# Fitting a minibinder to dephospho-CoA kinase

This site on an actinomycete dephospho-CoA kinase posed a mixed chemical problem. Exposed leucine, isoleucine and methionine lay among arginines and acidic residues, so a binder had to cover an oily surface right beside charges that are costly to take out of water.

The target sequence was: MGVPRILITGMSGVGKSTLLSALGDRGHRVIDTDYGPWKTADGLWDEPRVSELLDSVASVVVAGTVENQGRFYDRLDHRVLLSAPEEVILARVAHRTNNPYGRTESDRRDIRLNLRMIEPLLRTRATMELDGTDPVERLADRVEKLLLE

The starting minibinder, 94 residues long, was: PSEKEKLIEENKKILEEIKKIFGEVLESESQKKVLDEVISEEFKAVETIEVEDLKVLLERFKKAAKDKDLLKRVKNAKSDDDLVHILFRIVNPN

In silico complex, binder last:
């Protein structure tokens, strides 16, 4: 019987944290690597710490989009890409009140470049893609099904 | 040629230049295939790409092609996932 380890990945503004919170509310083990001790100062996953996590838990849903995440792909049972249209992402980052990222033209250009250059690379390694414009409870249902297989 | 057609042609030239620059520094056919696949997705919607975005991307690739530390990482890459790390850095230099 497998012990599901799931990565939820995708570009900033796609809704990873909201989906992860919904899964946590259902009682699943969730780790949002954008917060806490999971990254080193250069923004990469702390590889010994992430490795210890994956060795030590029965199941986990990890959220993140970092340069070195691919080093862990063989240790993940599912790699779920959460995506949304460019205009949806740009609108979401423009309207949020607690994070200024996405408000400058330079930020918006970087978002557009990442969607065109990086998201396709994430897609080639994903085992499932979810539409970030769907209701969060539907998305959580889809991920929960993978956890209960 | 119309203004729209001129913009499409300019975007195609920029994308081909990016592919040429970085293709010349890649050592394996599998690395070149990954780059080509990424560039091919951009060609599907070349008319929707802002020219200034592509010019910024081109300058980032030109800078990366002269970065000896980055080129060493390309030469030492053992998998397509390592190339993804390098592309991540090129698109997001800081």
């Amino acid at each position: 019987m497998g012990v599901p380890r799931i990565l939820i990945t995708g570009m900033s503004g796609v809704g990873k944290s909201t989906l992860l919170s919904a899964l946590g509310d259902r009682g699943h083990r969730v780790i949002d690597t954008d917060y806490g001790p999971w990254k080193t100062a250069d923004g990469l996953w702390d590889e010994p710490r992430v490795s210890e996590l994956l060795d030590s838990v029965a199941s986990v849903v990890v959220a993140g989009t970092v340069e070195n995440q691919g080093r862990f792909y063989d240790r993940l049972d599912h790699r779920v890409l959460l995506s949304a249209p460019e205009e949806v992402i740009l609108a979401r980052v423009a309207h949020r009140t607690n994070n200024p990222y996405g408000r400058t033209e330079s930020d918006r250009r970087d978002i557009r470049l990442n969607l065109r250059m990086i998201e396709p690379l994430l897609r080639t390694r994903a085992t499932m893609e979810l539409d970030g414009t769907d209701p969060v409870e539907r998305l959580a249902d889809r991920v929960e099904k993978l956890l209960l297989e | 040629p119309s203004e729209k057609e001129k913009l499409i042609e300019e975007n195609k030239k920029i994308l081909e230049e990016i592919k040429k620059i970085f293709g010349e520094v890649l050592e394996s056919e599998s690395q070149k295939k990954v780059l080509d696949e990424v560039i091919s997705e951009e060609f599907k919607a070349v008319e929707t790409i802002e020219v200034e975005d592509l010019k910024v991307l081109l300058e980032r690739f030109k800078k990366a092609a002269k970065d000896k530390d980055l080129l060493k990482r390309v030469k030492n890459a053992k998998s397509d996932d390592d190339l993804v790390h390098i592309l991540f850095r090129i698109v997001n230099p800081n």

All structures and binding effects here were predicted by a model, and none was measured. Each variant was made from the running best, initially the starting design.

1. When P1M/F88M was made, the binder was predicted to bind far worse. F88, on binder helix 5, had lain against target T65, V66, E67 and I118, whereas methionine kept only I118. Position 1 had no steady contact either way, so the lost ring was the likelier cause, though it was not tested alone.

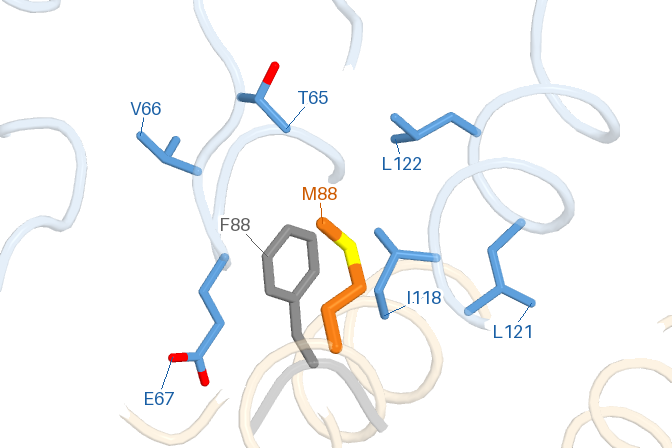
F88M is shown with the old side chain in gray, the new one in orange, and target residues including V66, E67 and I118 in blue. Dashes in these pictures mark polar contacts in a single prediction; a bond that most other predictions lack is treated as absent in the text.

2. R89S probably left the binder holding the target less tightly, according to the model. Arginine had rested against target E67 and formed a salt bridge with it. The short, neutral serine only grazed that glutamate.

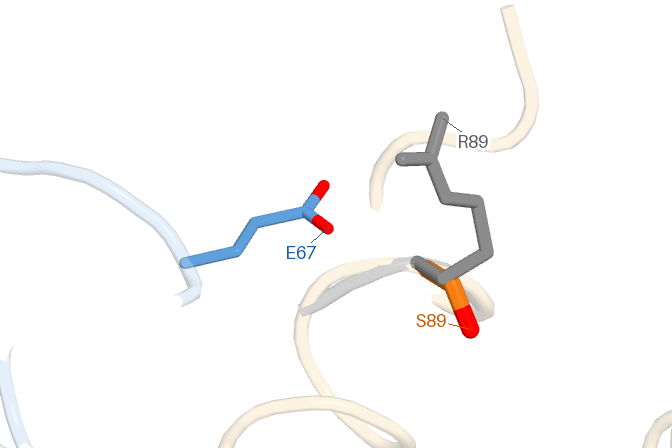
R89S is shown beside target E67.

3. Relative to the running best, V84F/I86V made a better predicted binder and was carried forward. On helix 5, V84 had touched only target L121, while phenylalanine also reached E67, Q69, I118 and L122. Position 86 made no steady contact, so the ring's wider coverage plausibly drove the gain, despite a lost salt bridge between binder D82 and target R71.

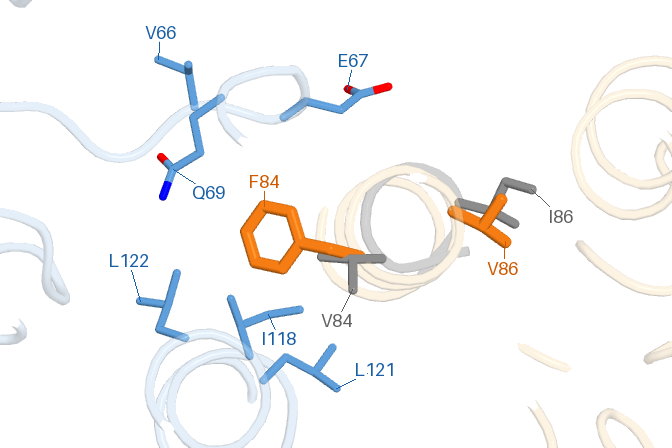
V84F/I86V is shown with target E67, Q69, I118, L121 and L122.

4. With F84V/F88G, the binder was expected to bind far worse. Together the rings had covered target V66, E67, Q69, I118, L121 and L122. The model could not place the variant reliably, leaving its contacts unknown, but it had much less nonpolar surface to offer, and glycine can also destabilize a helix.

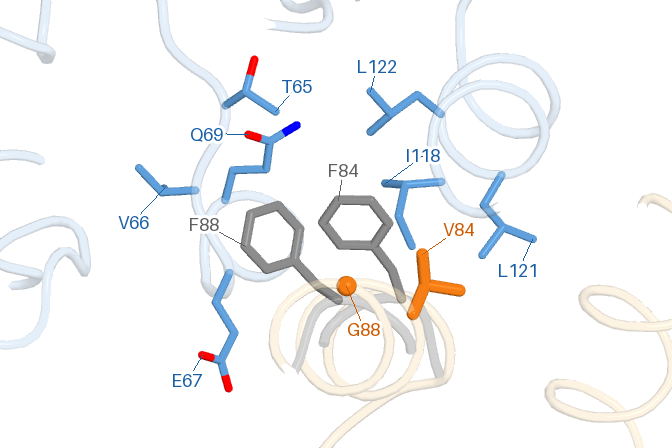
F84V/F88G is shown with target V66, E67, Q69, I118, L121 and L122.

5. In the prediction, E41Q left the binder binding far more tightly, and it was kept. E41, on helix 2, had made no steady contact, but glutamine settled against target P120 and L121. The pose shifted, bringing binder E42, A45 and V46 onto target M117 as binder V38 left it. A neutral amide was presumably easier to bury beside these nonpolar residues than a carboxylate.

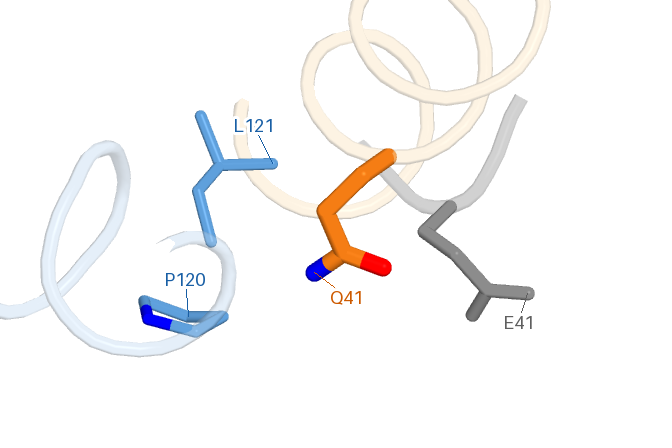
E41Q is shown near target P120 and L121, with the old binder laid onto the new pose.

6. Compared with the running best, E42Q/E52D made a poorer predicted binder. Residue 42 traded contact with target M117 for hydrogen bonds to R116, while residue 52 only brushed target R109 in either form. In the shifted pose, binder Q41 left target L121, and binder A45 and V46 left M117. The hydrogen bonds apparently did not repay that lost packing.

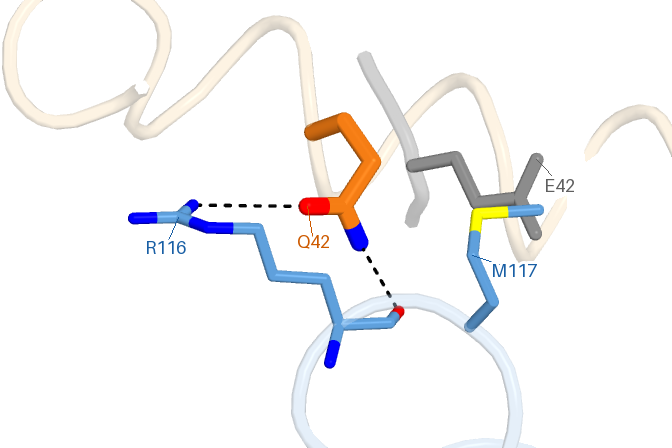
E42Q is shown near target R116 and M117, with the old binder laid onto the new pose.

7. Once D81E/H85T was introduced, the binder was computed to bind far worse. Residue 81 kept its salt bridge to target R125 but lost Y73. H85 had touched target Q69, G70 and Y73, hydrogen bonding to the tyrosine, whereas threonine engaged E67 instead. The pose moved, and either mutation could have been responsible.

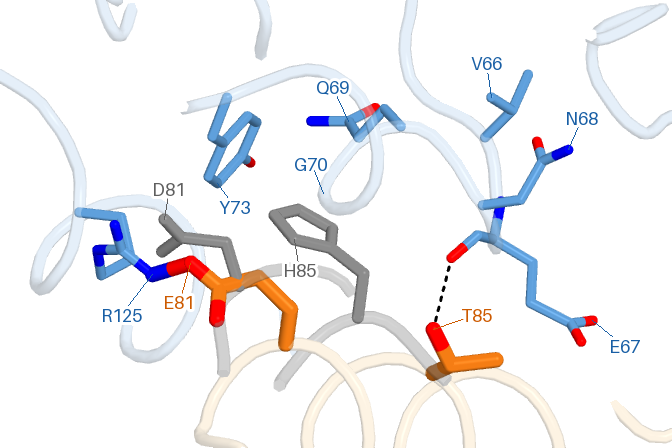
D81E/H85T is shown with target E67, Q69, G70, Y73 and R125.

8. I21V probably loosened binding, the model suggested. Neither side chain at this helix 1 position steadily touched the target, so direct contacts did not explain the result. The pose shifted nonetheless, perhaps because the smaller residue altered the binder's internal packing.

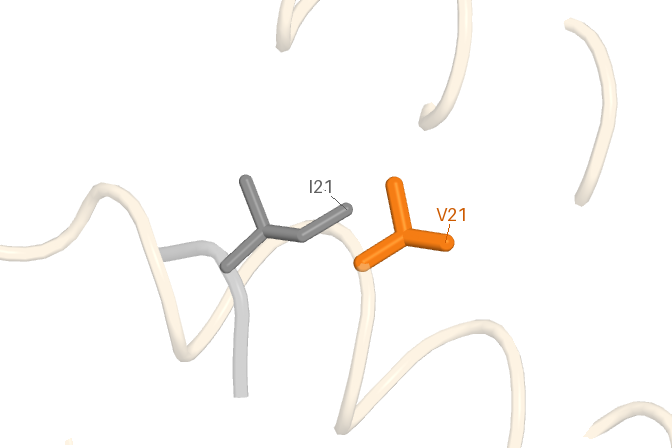
I21V is shown with the old binder laid onto the new pose and no target residue close enough to draw.

9. Against the running best, V86L made a far poorer predicted binder. Valine had only skimmed target E67 and leucine made no steady contact, too small a difference to explain the drop. The effect may have been indirect, since the pose changed, separating binder Q41 from target L121 and binder E42 and A45 from target M117.

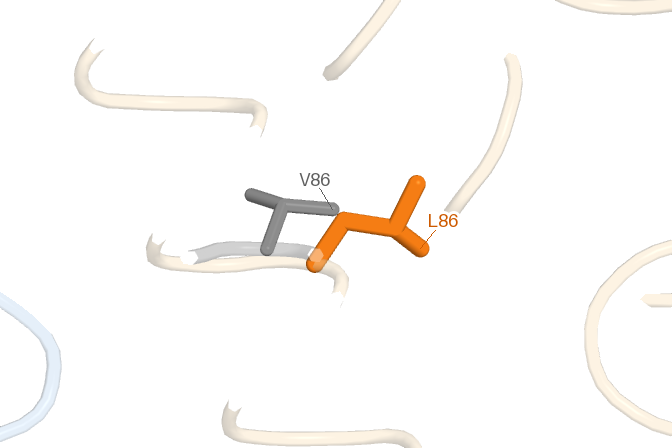
V86L is shown with the old binder laid onto the new pose and no target residue within drawing range.

10. When D53N was made, predicted binding became far worse. D53, on helix 3, had formed salt bridges with target R109 and R112. Asparagine still touched R109 but formed neither bridge. Because the side chains are nearly the same size, the result pointed to charge lost with nothing to replace it.

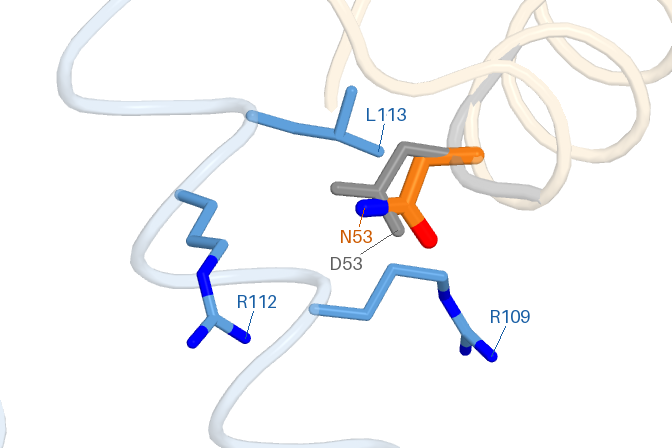
D53N is shown with target R109, R112 and L113.

11. E42F/I49F left the modelled binder binding more tightly and became the running best. Residue 42 extended its reach from target M117 to I118 and L121. Residue 49, in a loop, added target R112 to its contacts with L113, R116 and M117. Rings suit both hydrophobic side chains and the carbon stems of arginines, so either mutation or both could have helped.

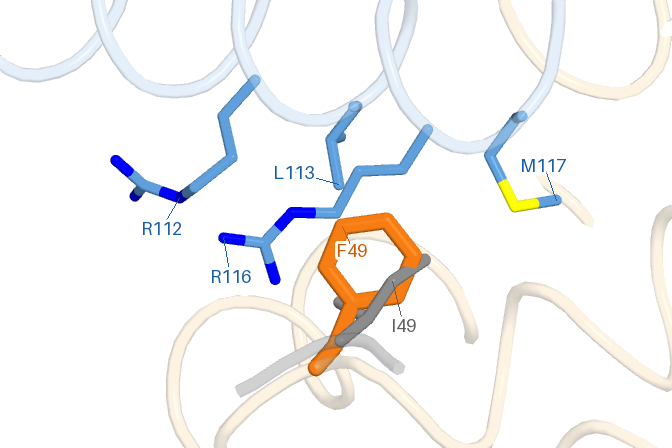
I49F is shown with target R112, L113, R116 and M117.

12. Relative to the running best, F49V/F88L made a roughly equivalent predicted binder and was not kept. Valine gave up target R112 and R116 but held L113 and M117, while leucine gave up target L122 but held I118 and L121. New contacts, including a salt bridge from binder E50 to target R116, may have offset the losses.

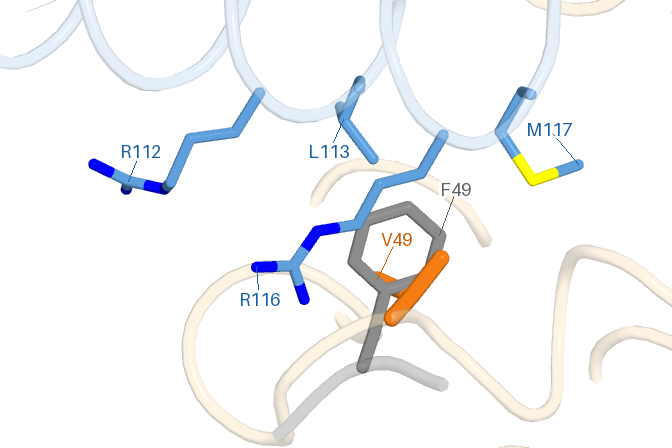
F49V is shown with target R112, L113, R116 and M117.

13. With D53S, the binder was expected to bind worse. Serine stayed against target R109 but lost contact with L113 and the salt bridges to R109 and R112, and the pose shifted. As with asparagine, a neutral polar group seemed a poor substitute for the acid.

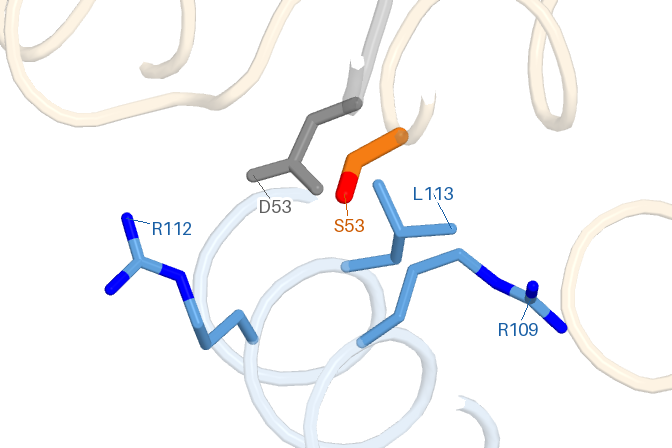
D53S is shown with target R109, R112 and L113.

14. By the model's estimate, F49H/R89K left the binder binding far less tightly. Histidine hydrogen bonded to target R116 but abandoned R112, L113 and M117. Lysine touched target E67 without retaining arginine's salt bridge, and the pose moved. Since valine had preserved L113 and M117 in variant 12, losing them may have mattered, though R89K could also have contributed.

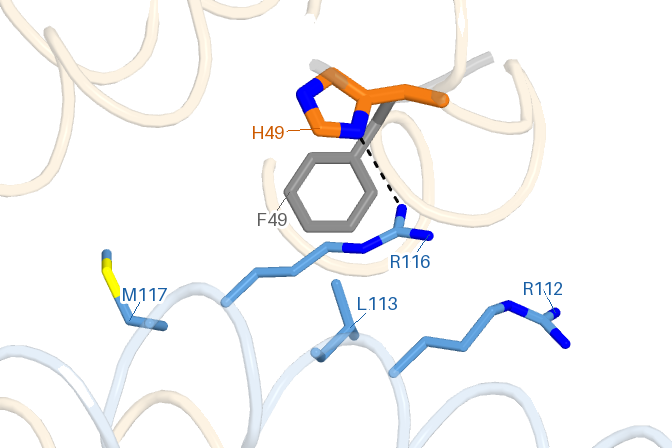
F49H is shown with target R112, L113, R116 and M117.

15. Compared with the running best, E37A/R73Y made a poorer predicted binder. Binder E37 had formed a salt bridge with target R125, and binder R73 with target E67. Neither replacement made steady contact, suggesting that at least one of these charge pairs was useful.

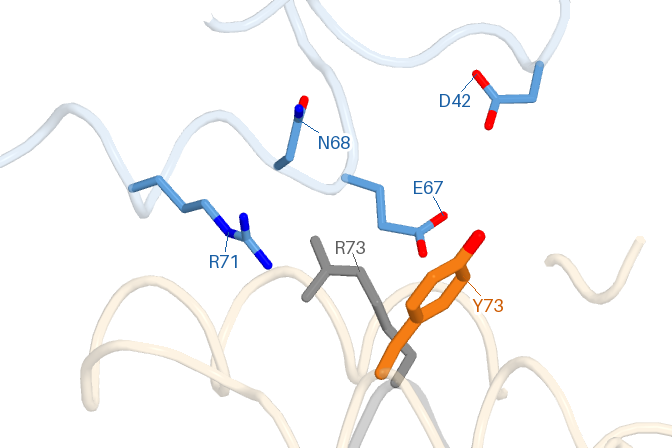
R73Y is shown with target D42, E67, N68 and R71.

16. When D53S/F88L was made, the binder was computed to bind far worse. Serine again lost the bridges to target R109 and R112, while leucine retained the ring's neighbors, target I118, L121 and L122. The drop exceeded that of D53S alone, implying that F88L added a cost here that its own contacts did not explain.

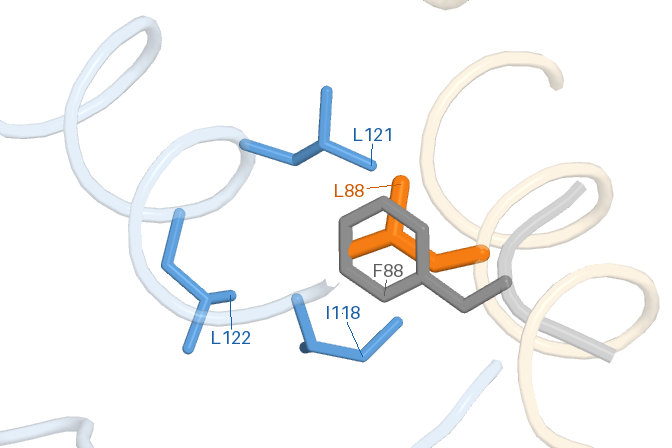
F88L is shown with target I118, L121 and L122.

17. D53I/R89M left predicted binding about as tight as before and was not adopted. Both positions lost their salt bridges, but isoleucine lay against target R109, R112 and L113, and methionine against target L44 and E67. Binder E52 also formed a new bridge to target R109. Nonpolar packing and this substitute charge pair may have compensated.

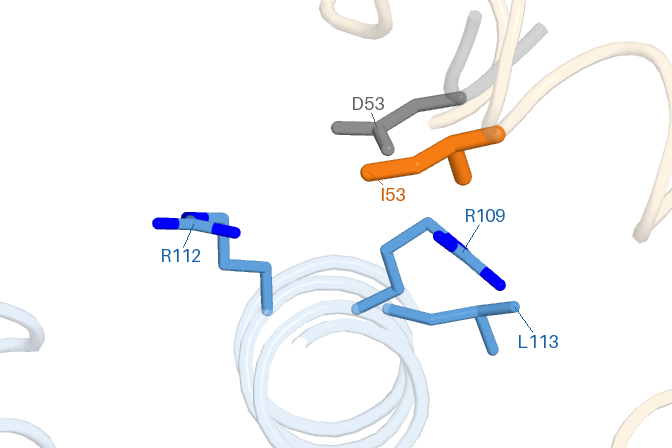
D53I is shown with target R109, R112 and L113.

The overall best was variant 11, which carried E41Q/E42F/I49F/V84F/I86V. It was predicted to bind far better than the start, with a confidently modelled interface.

Its sequence was: PSEKEKLIEENKKILEEIKKIFGEVLESESQKKVLDEVISQFFKAVETFEVEDLKVLLERFKKAAKDKDLLKRVKNAKSDDDLFHVLFRIVNPN

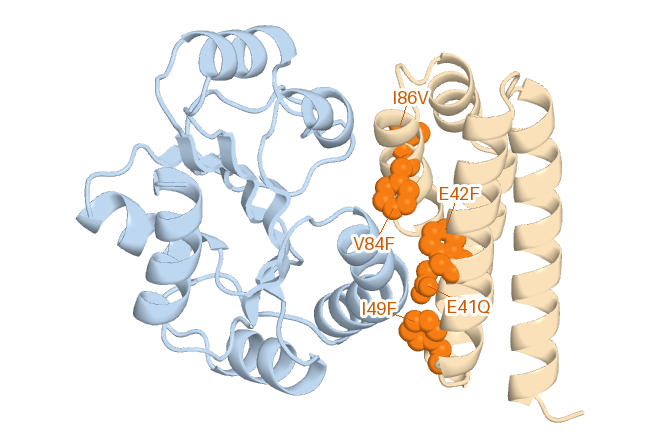
The final complex is shown with the target in pale blue, the binder in pale orange, and side chains that differ from the start as orange spheres.

The predictions favored broad nonpolar coverage of target L113, M117, I118, L121 and L122, supplied by binder F42, F49, F84 and F88, with neutral glutamine in place of glutamate at position 41. Smaller hydrophobic residues at 49 and 88 were tolerated as F49V/F88L, without gain. Around this center, the favored design paired binder D53 with target R109 and R112, binder R73 and R89 with target E67, and binder E37 and D81 with target R125, while binder H85 hydrogen bonded to target Y73.

The predictions argued against neutral polar residues at binder position 53 and against removing salt bridges without compensating contacts. They also disfavored variants carrying methionine or glycine at 88, threonine at 85, or hydrogen bonds in place of packing at 42 or 49, although each came with a second mutation. Even with little or no target contact, binder I21 and V86 were better left alone than changed to valine and leucine, respectively.